# Side-chain substitutions in an antibody Fv against DedD

The target was cell division protein DedD, from Bacteria candidate phyla.

Target sequence: MSTQEKWLNQGSIKDHGHLKPNEISQDQYFMDICRVVGEKGSCNRGRSGCVIVKEGQVIATGFVDAPAGSENCDMIGHQMRTIIKDTGEATQHCMRNCCAELNAIANASRQGVSLEGATLYTKMTPCYVRHCVHLIVSSGIKRVVCEKRFHDAELSEEIFQKAGVEISYLEEGIQEY

Starting Fv, with heavy (HC) and light (LC) chains each numbered sequentially: VH: EVQLVQSGAEVKKPGESLKISCKGSGYNLRFYETHWVRQAPGQRLEWMGSILAVAGLPAYNQKFKDRFVFSLDTSVSTAYLQISSLKAEDTAVYYCARFALTEGYYWGQGTTVTVSS VL: DIQMTQSPSSVSASVGDRVTITCSASQGVGDQVNWYQQKPGKAPKLLIYHASSLQSGVPSRFSGSGSGTDFTLTISSLQPEDFATYYCQYLSFSSVTFGGGTKLEIK

In silico complex, binder last:
Amino acid sequence: MSTQEKWLNQGSIKDHGHLKPNEISQDQYFMDICRVVGEKGSCNRGRSGCVIVKEGQVIATGFVDAPAGSENCDMIGHQMRTIIKDTGEATQHCMRNCCAELNAIANASRQGVSLEGATLYTKMTPCYVRHCVHLIVSSGIKRVVCEKRFHDAELSEEIFQKAGVEISYLEEGIQEY
Amino acid sequence: EVQLVQSGAEVKKPGESLKISCKGSGYNLRFYETHWVRQAPGQRLEWMGSILAVAGLPAYNQKFKDRFVFSLDTSVSTAYLQISSLKAEDTAVYYCARFALTEGYYWGQGTTVTVSS
Amino acid sequence: DIQMTQSPSSVSASVGDRVTITCSASQGVGDQVNWYQQKPGKAPKLLIYHASSLQSGVPSRFSGSGSGTDFTLTISSLQPEDFATYYCQYLSFSSVTFGGGTKLEIK
Repeated sequence: MSTQEKWLNQGSIKDHGHLKPNEISQDQYFMDICRVVGEKGSCNRGRSGCVIVKEGQVIATGFVDAPAGSENCDMIGHQMRTIIKDTGEATQHCMRNCCAELNAIANASRQGVSLEGATLYTKMTPCYVRHCVHLIVSSGIKRVVCEKRFHDAELSEEIFQKAGVEISYLEEGIQEY
Repeated sequence: EVQLVQSGAEVKKPGESLKISCKGSGYNLRFYETHWVRQAPGQRLEWMGSILAVAGLPAYNQKFKDRFVFSLDTSVSTAYLQISSLKAEDTAVYYCARFALTEGYYWGQGTTVTVSS
Repeated sequence: DIQMTQSPSSVSASVGDRVTITCSASQGVGDQVNWYQQKPGKAPKLLIYHASSLQSGVPSRFSGSGSGTDFTLTISSLQPEDFATYYCQYLSFSSVTFGGGTKLEIK
């Protein structure tokens, strides 16, 4: 059984082929906003955005960028780190810029906006290594919608499932960097 | 109640500029999209683009990226469309619209722009 | 770019007639299609959103159907006030396309 099938069988991940038309329409709409927000991203490894929605309204956004006052990847290049997974596999991550999800949650905090019960839209499965998954769960977000599944999504999906946070994917296939 | 009121009709010469205002009431402009649509005499509706303050970016139809600028002033709940270097082909009715996902467009009354020598 | 092909371009009909207007998208758009009515000199008015949802205050003789690429607006029994131009619309934040319009005229 594939990892995606395993998570679908446990009820936390929905196959988008089973979504009702209205859910797909709403999710596609907010994902389009997410894509436009991501065009502001400052990292050429992946210009991604994040949109947080509550009661049909966009209440916060974020995109990949360095913190205020820091030079970003477009200005001075990437700060690459090698992360060794428990399987022994080596992966490469840019550590200079913050994830779009992290920046969106931080922006909501700066504006005094509660994320309880909200839906978060993003390009691919939120990152386990940089704790975006954990922050999403801890912020009170109840639903995450990704454009595509990240190839290394299993740990994030497990954390979402245990927390009762729904995760859905709008497109088939796996997002590569 | 949601209401969008646009600035009055404009008669301009080619090469001039104008700025159409769209004052919204009954909603918070920061959290709702404002779209701009034009309709030349006898022609179909033509989407020009959209802007959402909380997203921080406008999205333009490629056709309108050059001379057309959207802006917002949330302190007075007003969206603006600025058109520079006017051409005769810019003669049209210009509409602003607030979009809500469950309501579609809620339209302003339109601003008639005539560009002629 | 998504294209919306609307047909017919005009319809001549009588009060009481059933009228069907179609709209085809160049690729799948789910249910992201709205329908508008526009009378001369007036701003368009929303009739149907999300392909089939009737806007508040719109008479029940209007209905919408379809998903994916093919969409239909139906007026089950025309009234005198229904003679207008009708537009389908694909809508997303960054991409909006209107159909060419269907002028509904009294016979």

All structures and outcomes here were computed, so each verdict rests on a model's prediction and not on an assay.

## 1. HC F99L and LC F93Y

The predicted change in binding for HC F99L with LC F93Y was a large decrease. In the starting design, the first baseline, HC F99 lay against target Y29, while LC F93 covered target I33 and V36 and hydrogen-bonded through its backbone to target D32. The mutant could not be placed reliably on the target. Removing one ring or adding a hydroxyl to the other may have spoiled a hydrophobic fit, and neither substitution was kept.

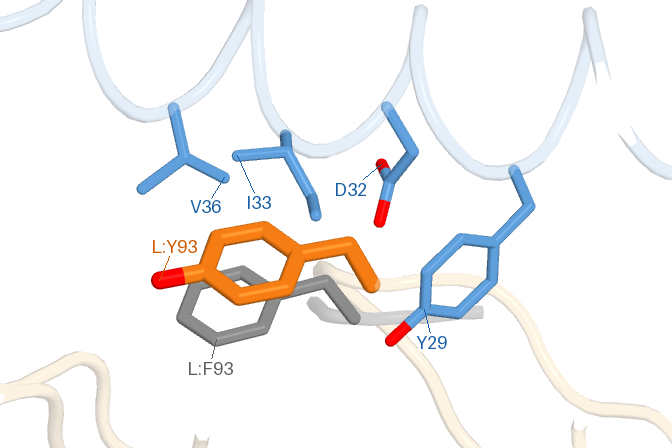
LC F93Y, laid onto the baseline pose near target Y29, D32, I33 and V36, with the old side chain gray, the new one orange and target residues blue. Here and below, any dashes link polar atoms that lie close in one sampled model; the description keeps to bonds found in a majority of the models.

## 2. HC L57I, LC G30N and LC Q32N

Following HC L57I, LC G30N and LC Q32N, predicted binding was enhanced. HC I57 retained the leucine's contacts with target V36 and K40 and added V37. LC N30, replacing a glycine with no steady contact, met target S25 and hydrogen-bonded to Q28. LC N32 still lay against target S25 but now also bonded to its backbone, and LC H50 reached target Q26.

Short amides plausibly suited this polar stretch of helix, although the three contributions could not be separated. All three entered the baseline.

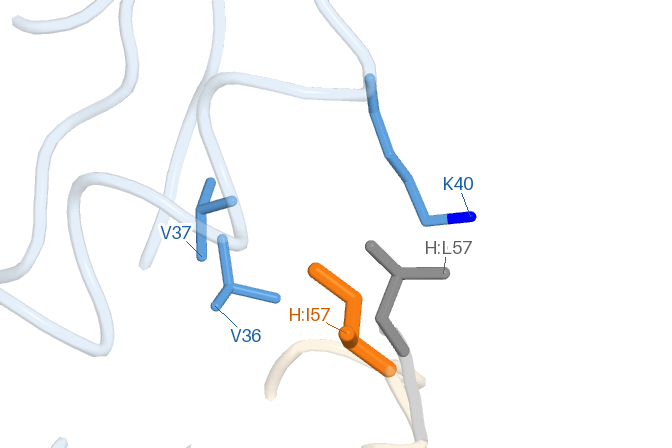
HC L57I beside target V36, V37 and K40, with the old binder laid onto the new pose.

## 3. HC F31N

The binder carrying HC F31N was predicted to outperform the baseline. The phenylalanine in CDR-H1 had rested on target Q57 and I59, whereas the asparagine only grazed Q57 and V58. A small polar residue may have been easier to accommodate beside this strand, but the thinner contacts did not themselves explain the gain. The substitution was carried forward.

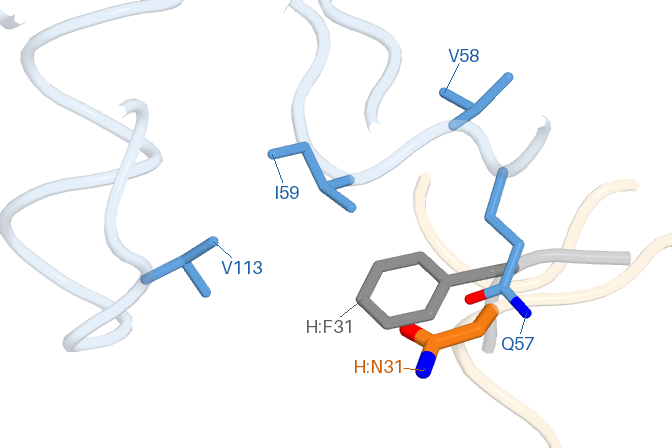
HC F31N near target Q57, V58 and I59.

## 4. HC T102D

With HC T102D, modelled binding weakened. The CDR-H3 threonine had brushed target Q26, E55 and G56; the aspartate brushed only the last two, and the pose shifted. Repulsion between the new carboxylate and target E55 was a plausible cause. HC T102 stayed.

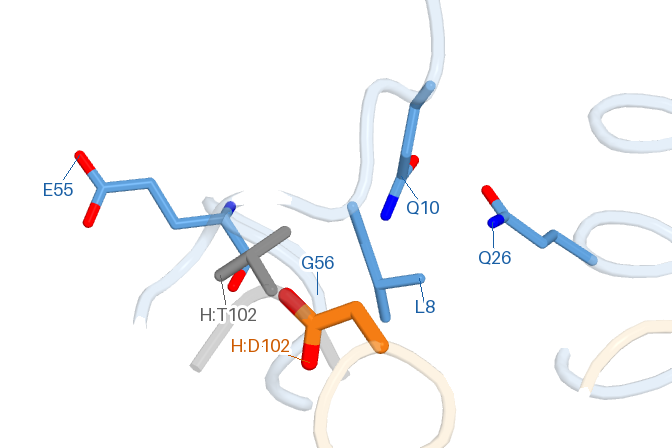
HC T102D near target Q26, E55 and G56.

## 5. HC E33V and HC G56D

For HC E33V with HC G56D, the computed change in binding was an increase. HC E33 had packed against target Y29 and hydrogen-bonded to it, while the valine only skimmed Y29 and I33. HC G56 had made no steady contact, but HC D56 and its neighbour A55 both bonded through their backbones to target K40. HC N31 also settled against target V58, forming a backbone-to-backbone hydrogen bond.

These gains came with losses: the bond from HC Y32 to target Q57, and the packing of HC I57 on target V37 and HC F99 on target Y29. Removing a charge beside a hydrophobic patch could have helped, as could placing one near a lysine. The pair joined the baseline.

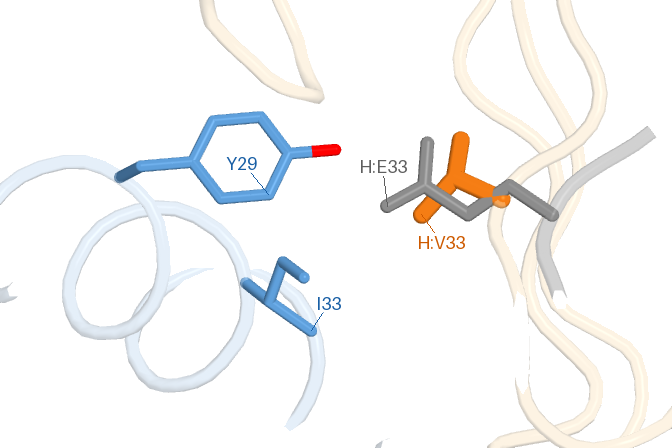
HC E33V beside target Y29 and I33.

## 6. LC S94W

Following LC S94W, predicted binding was greatly reduced. The CDR-L3 serine had hydrogen-bonded to target D32 through both its backbone and its hydroxyl. Tryptophan traded those bonds for packing on target I33 and V36, and the pose moved. HC R30 and V54 gained contacts along target I59 to T61, but LC N30 lost target Q28. Added hydrophobic surface apparently could not replace the polar anchor, so the serine remained.

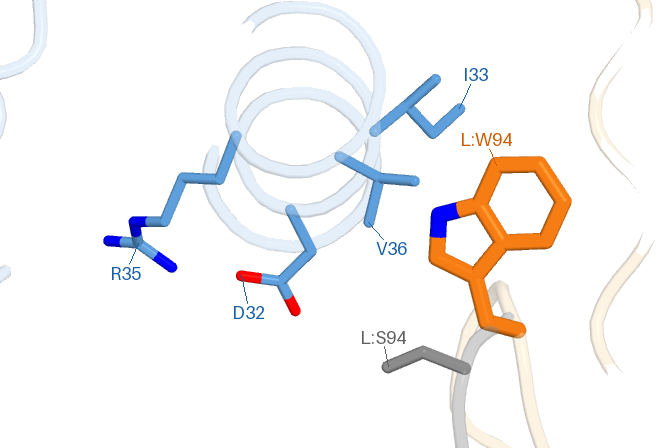
LC S94W near target D32, I33, R35 and V36.

## 7. HC I57F and HC E103A

The mutant bearing HC I57F and HC E103A fell far below the baseline in predicted binding. HC F57 met target V36 and K40, just as the isoleucine had. HC A103 gave up the glutamate's contacts with target E55 and G56. LC H50 gained target P21 and S25, while LC D31 lost its backbone bond to S25. Either the bulkier ring or the lost CDR-H3 contact could have been responsible, and both substitutions were dropped.

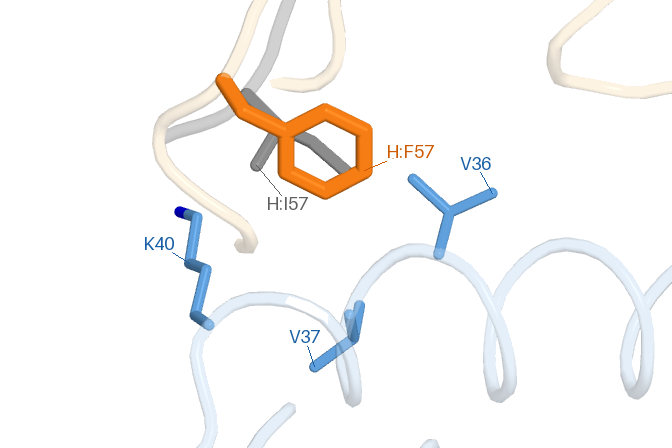
HC I57F beside target V36, V37 and K40, with the old binder laid onto the new pose.

## 8. HC T102A and LC S94G

With HC T102A and LC S94G, predicted binding declined. HC A102 brushed target Q26 much as the threonine had, but LC G94 lost both of the serine's bonds to target D32. The bonds from LC F93 to target D32 and from LC N30 to target Q28 also disappeared. As with tryptophan at LC 94, loss of the anchor was the likelier cause, though the alanine may have contributed. The baseline was unchanged.

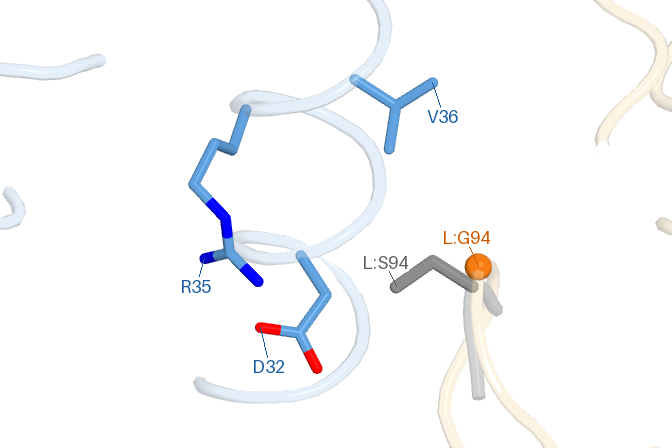
LC S94G near target D32, R35 and V36.

## 9. LC V96T

The modelled effect of LC V96T was an increase in binding. Neither valine nor the similarly shaped, more polar threonine made steady contact with the target, so the contacts offered no explanation. An indirect effect on CDR-L3 was possible. This mutant became the baseline.

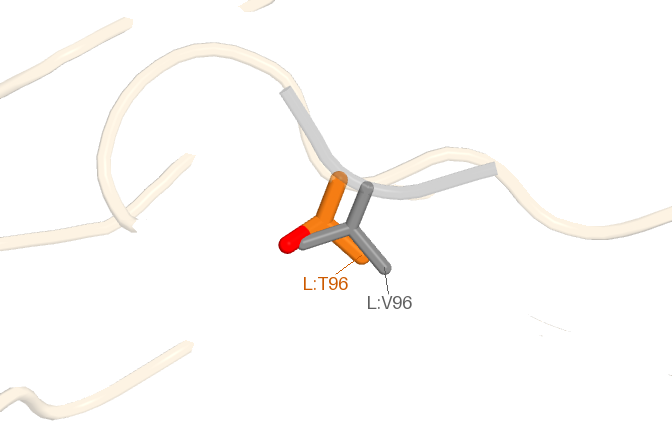
LC V96T, with no target residue close enough to be drawn.

## 10. HC Y32F

Following HC Y32F, predicted binding was essentially unaltered. Both rings lay against target Q57, suggesting that the hydroxyl, which had already lost its bond there, added little. The baseline kept its tyrosine.

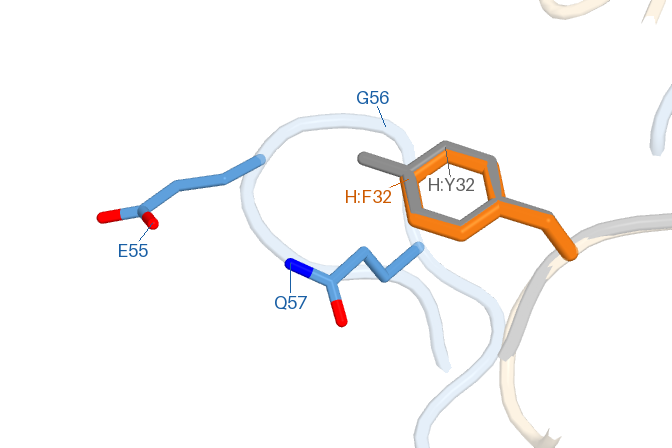
HC Y32F near target E55, G56 and Q57.

## 11. HC V33P, LC S53R and LC F93W

The binder with HC V33P, LC S53R and LC F93W was predicted to underperform the baseline by a wide margin. HC P33 still grazed target Y29 but no longer I33, and LC 53 made no steady contact as either residue. LC W93 added target Y29 to I33 and V36, yet both it and LC S94 lost their backbone bonds to target D32.

New contacts from HC Y32 and V54 to the target strand came alongside losses at target G56 and N22. The larger ring may have displaced CDR-L3, though the proline or arginine could also have been costly. None was retained.

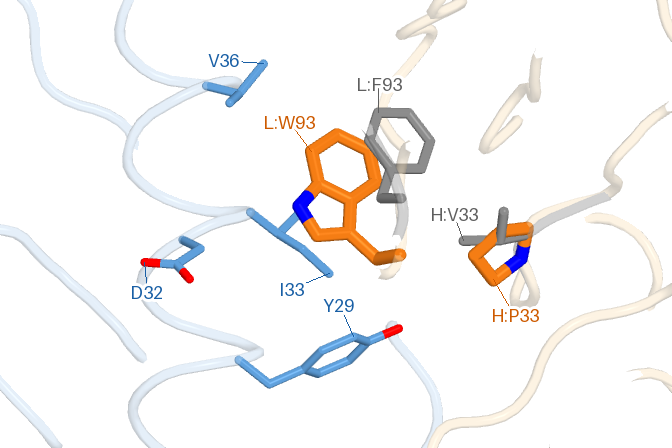
LC F93W and HC V33P near target Y29, D32, I33 and V36, with the old binder laid onto the new pose.

## 12. HC Y32F, LC S53R and LC F93G

With HC Y32F, LC S53R and LC F93G, computed binding weakened sharply. HC F32 stayed on target Q57, and LC R53 again found no steady partner. LC G93 preserved the backbone bond to target D32 but left I33 and V36 uncovered. The pose shifted, adding contacts at target Q26, Y29 and I59 while separating HC L52 from target I33 and breaking both backbone bonds to target K40.

Since HC Y32F alone had been neutral, the missing ring at LC 93 was the leading suspect, although LC S53R was never tested separately. The baseline stood.

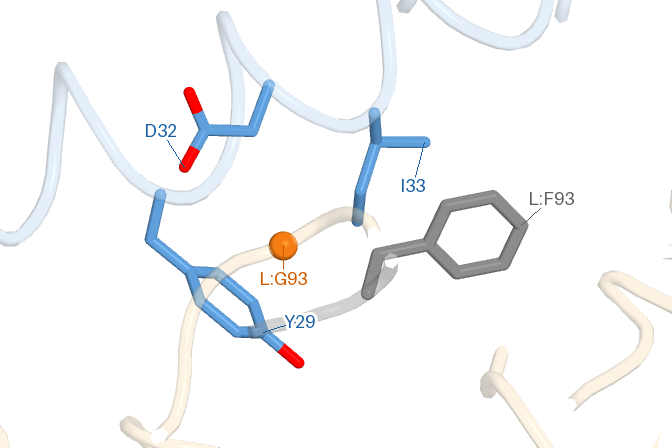
LC F93G near target Y29, D32 and I33, with the old binder laid onto the new pose.

## 13. HC Y32L and LC N32D

The predicted result of HC Y32L with LC N32D was a large decrease in binding. The leucine kept only a glancing contact with target Q57. The aspartate lost the asparagine's bond to the backbone of target S25, perhaps because a carboxylate cannot donate a hydrogen bond as an amide can. As the pose moved, HC N31 left target V58 and HC A55 lost its bond to target K40. Both substitutions were discarded, their separate costs unknown.

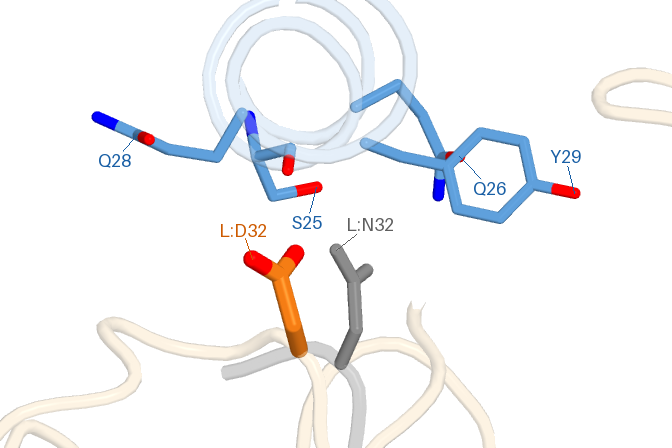
LC N32D near target S25, Q26, Q28 and Y29.

## 14. HC Y32L and HC F99V

Following HC Y32L and HC F99V, modelled binding was much reduced. HC L32 still packed against target Q57, and HC V99 skimmed target Y29 as the phenylalanine had. HC L101 gained target F30 and LC S92 bonded to target D32, but HC N31 again left target V58, and HC L52 left target I33. The two rings may have supported neighbouring loops more than their direct contacts suggested. Both stayed in the baseline.

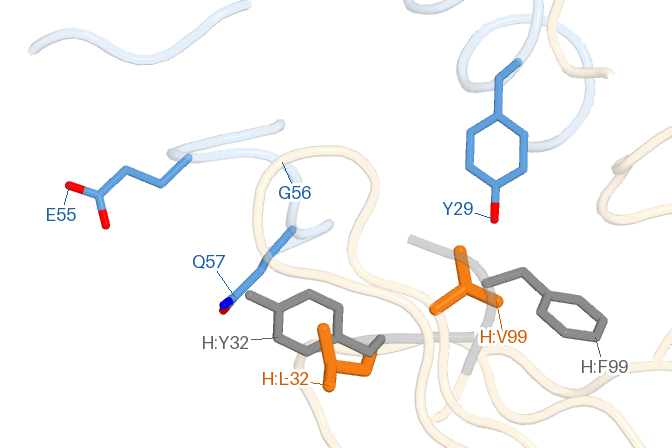
HC Y32L and HC F99V near target Y29, E55, G56 and Q57.

## 15. HC G104S

The binder carrying HC G104S roughly matched the baseline in predicted binding. Neither residue steadily touched the target. HC L101 gained target F30 while HC E103 lost target G56, changes that may have offset each other. The glycine was kept.

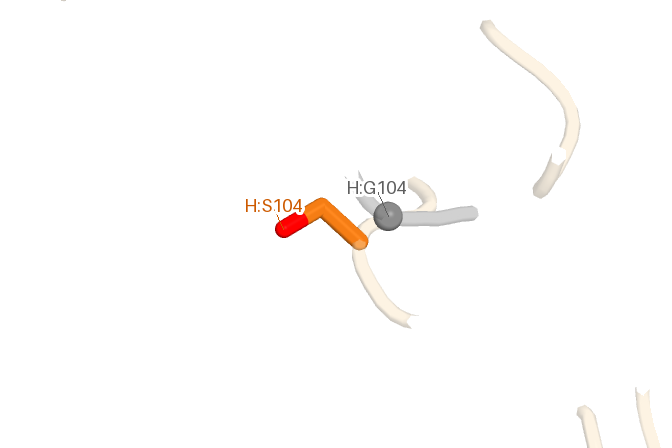
HC G104S, with no target residue close enough to be drawn.

## The final design

The best design was mutant 9, predicted to bind far better than the starting Fv, with a confidently modelled interface. It carried HC F31N, E33V, G56D and L57I, together with LC G30N, Q32N and V96T.

Final sequence: VH: EVQLVQSGAEVKKPGESLKISCKGSGYNLRNYVTHWVRQAPGQRLEWMGSILAVADIPAYNQKFKDRFVFSLDTSVSTAYLQISSLKAEDTAVYYCARFALTEGYYWGQGTTVTVSS VL: DIQMTQSPSSVSASVGDRVTITCSASQGVNDNVNWYQQKPGKAPKLLIYHASSLQSGVPSRFSGSGSGTDFTLTISSLQPEDFATYYCQYLSFSSTTFGGGTKLEIK

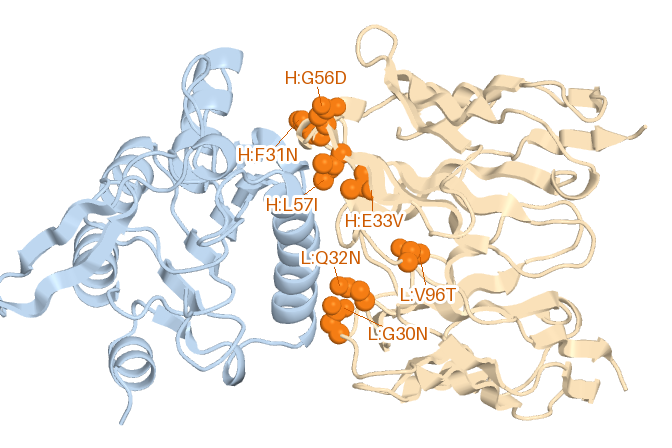
The final complex, with the target pale blue, the binder pale orange and side chains that differ from the start as orange spheres.

## What the predictions favored

On the target's helix, the predictions favored a small hydrogen-bonding serine at LC 94 for target D32, beside a phenylalanine at LC 93 covering target I33 and V36. Aliphatic HC L52, I57 and L101 supplied further packing, and the backbones of HC A55 and D56 held target K40. Near target S25 and Q28, the preferred design had short neutral amides at LC 30 and 32.

Along the target's strand, the models preferred asparagine to phenylalanine at HC 31, by target V58, and accepted either tyrosine or phenylalanine at HC 32, against target Q57. Threonine was favored at LC 96 despite making no steady contact.

The clearest things to avoid were tryptophan at LC 94 and aspartate at HC 102, near target E55. Replacing LC F93, HC F99 or HC E103, putting leucine at HC 32, phenylalanine at HC 57 or aspartate at LC 32, and other changes seen only in combination were disfavored less conclusively. Across the series, new contacts often failed to raise predicted binding when established hydrogen bonds were lost.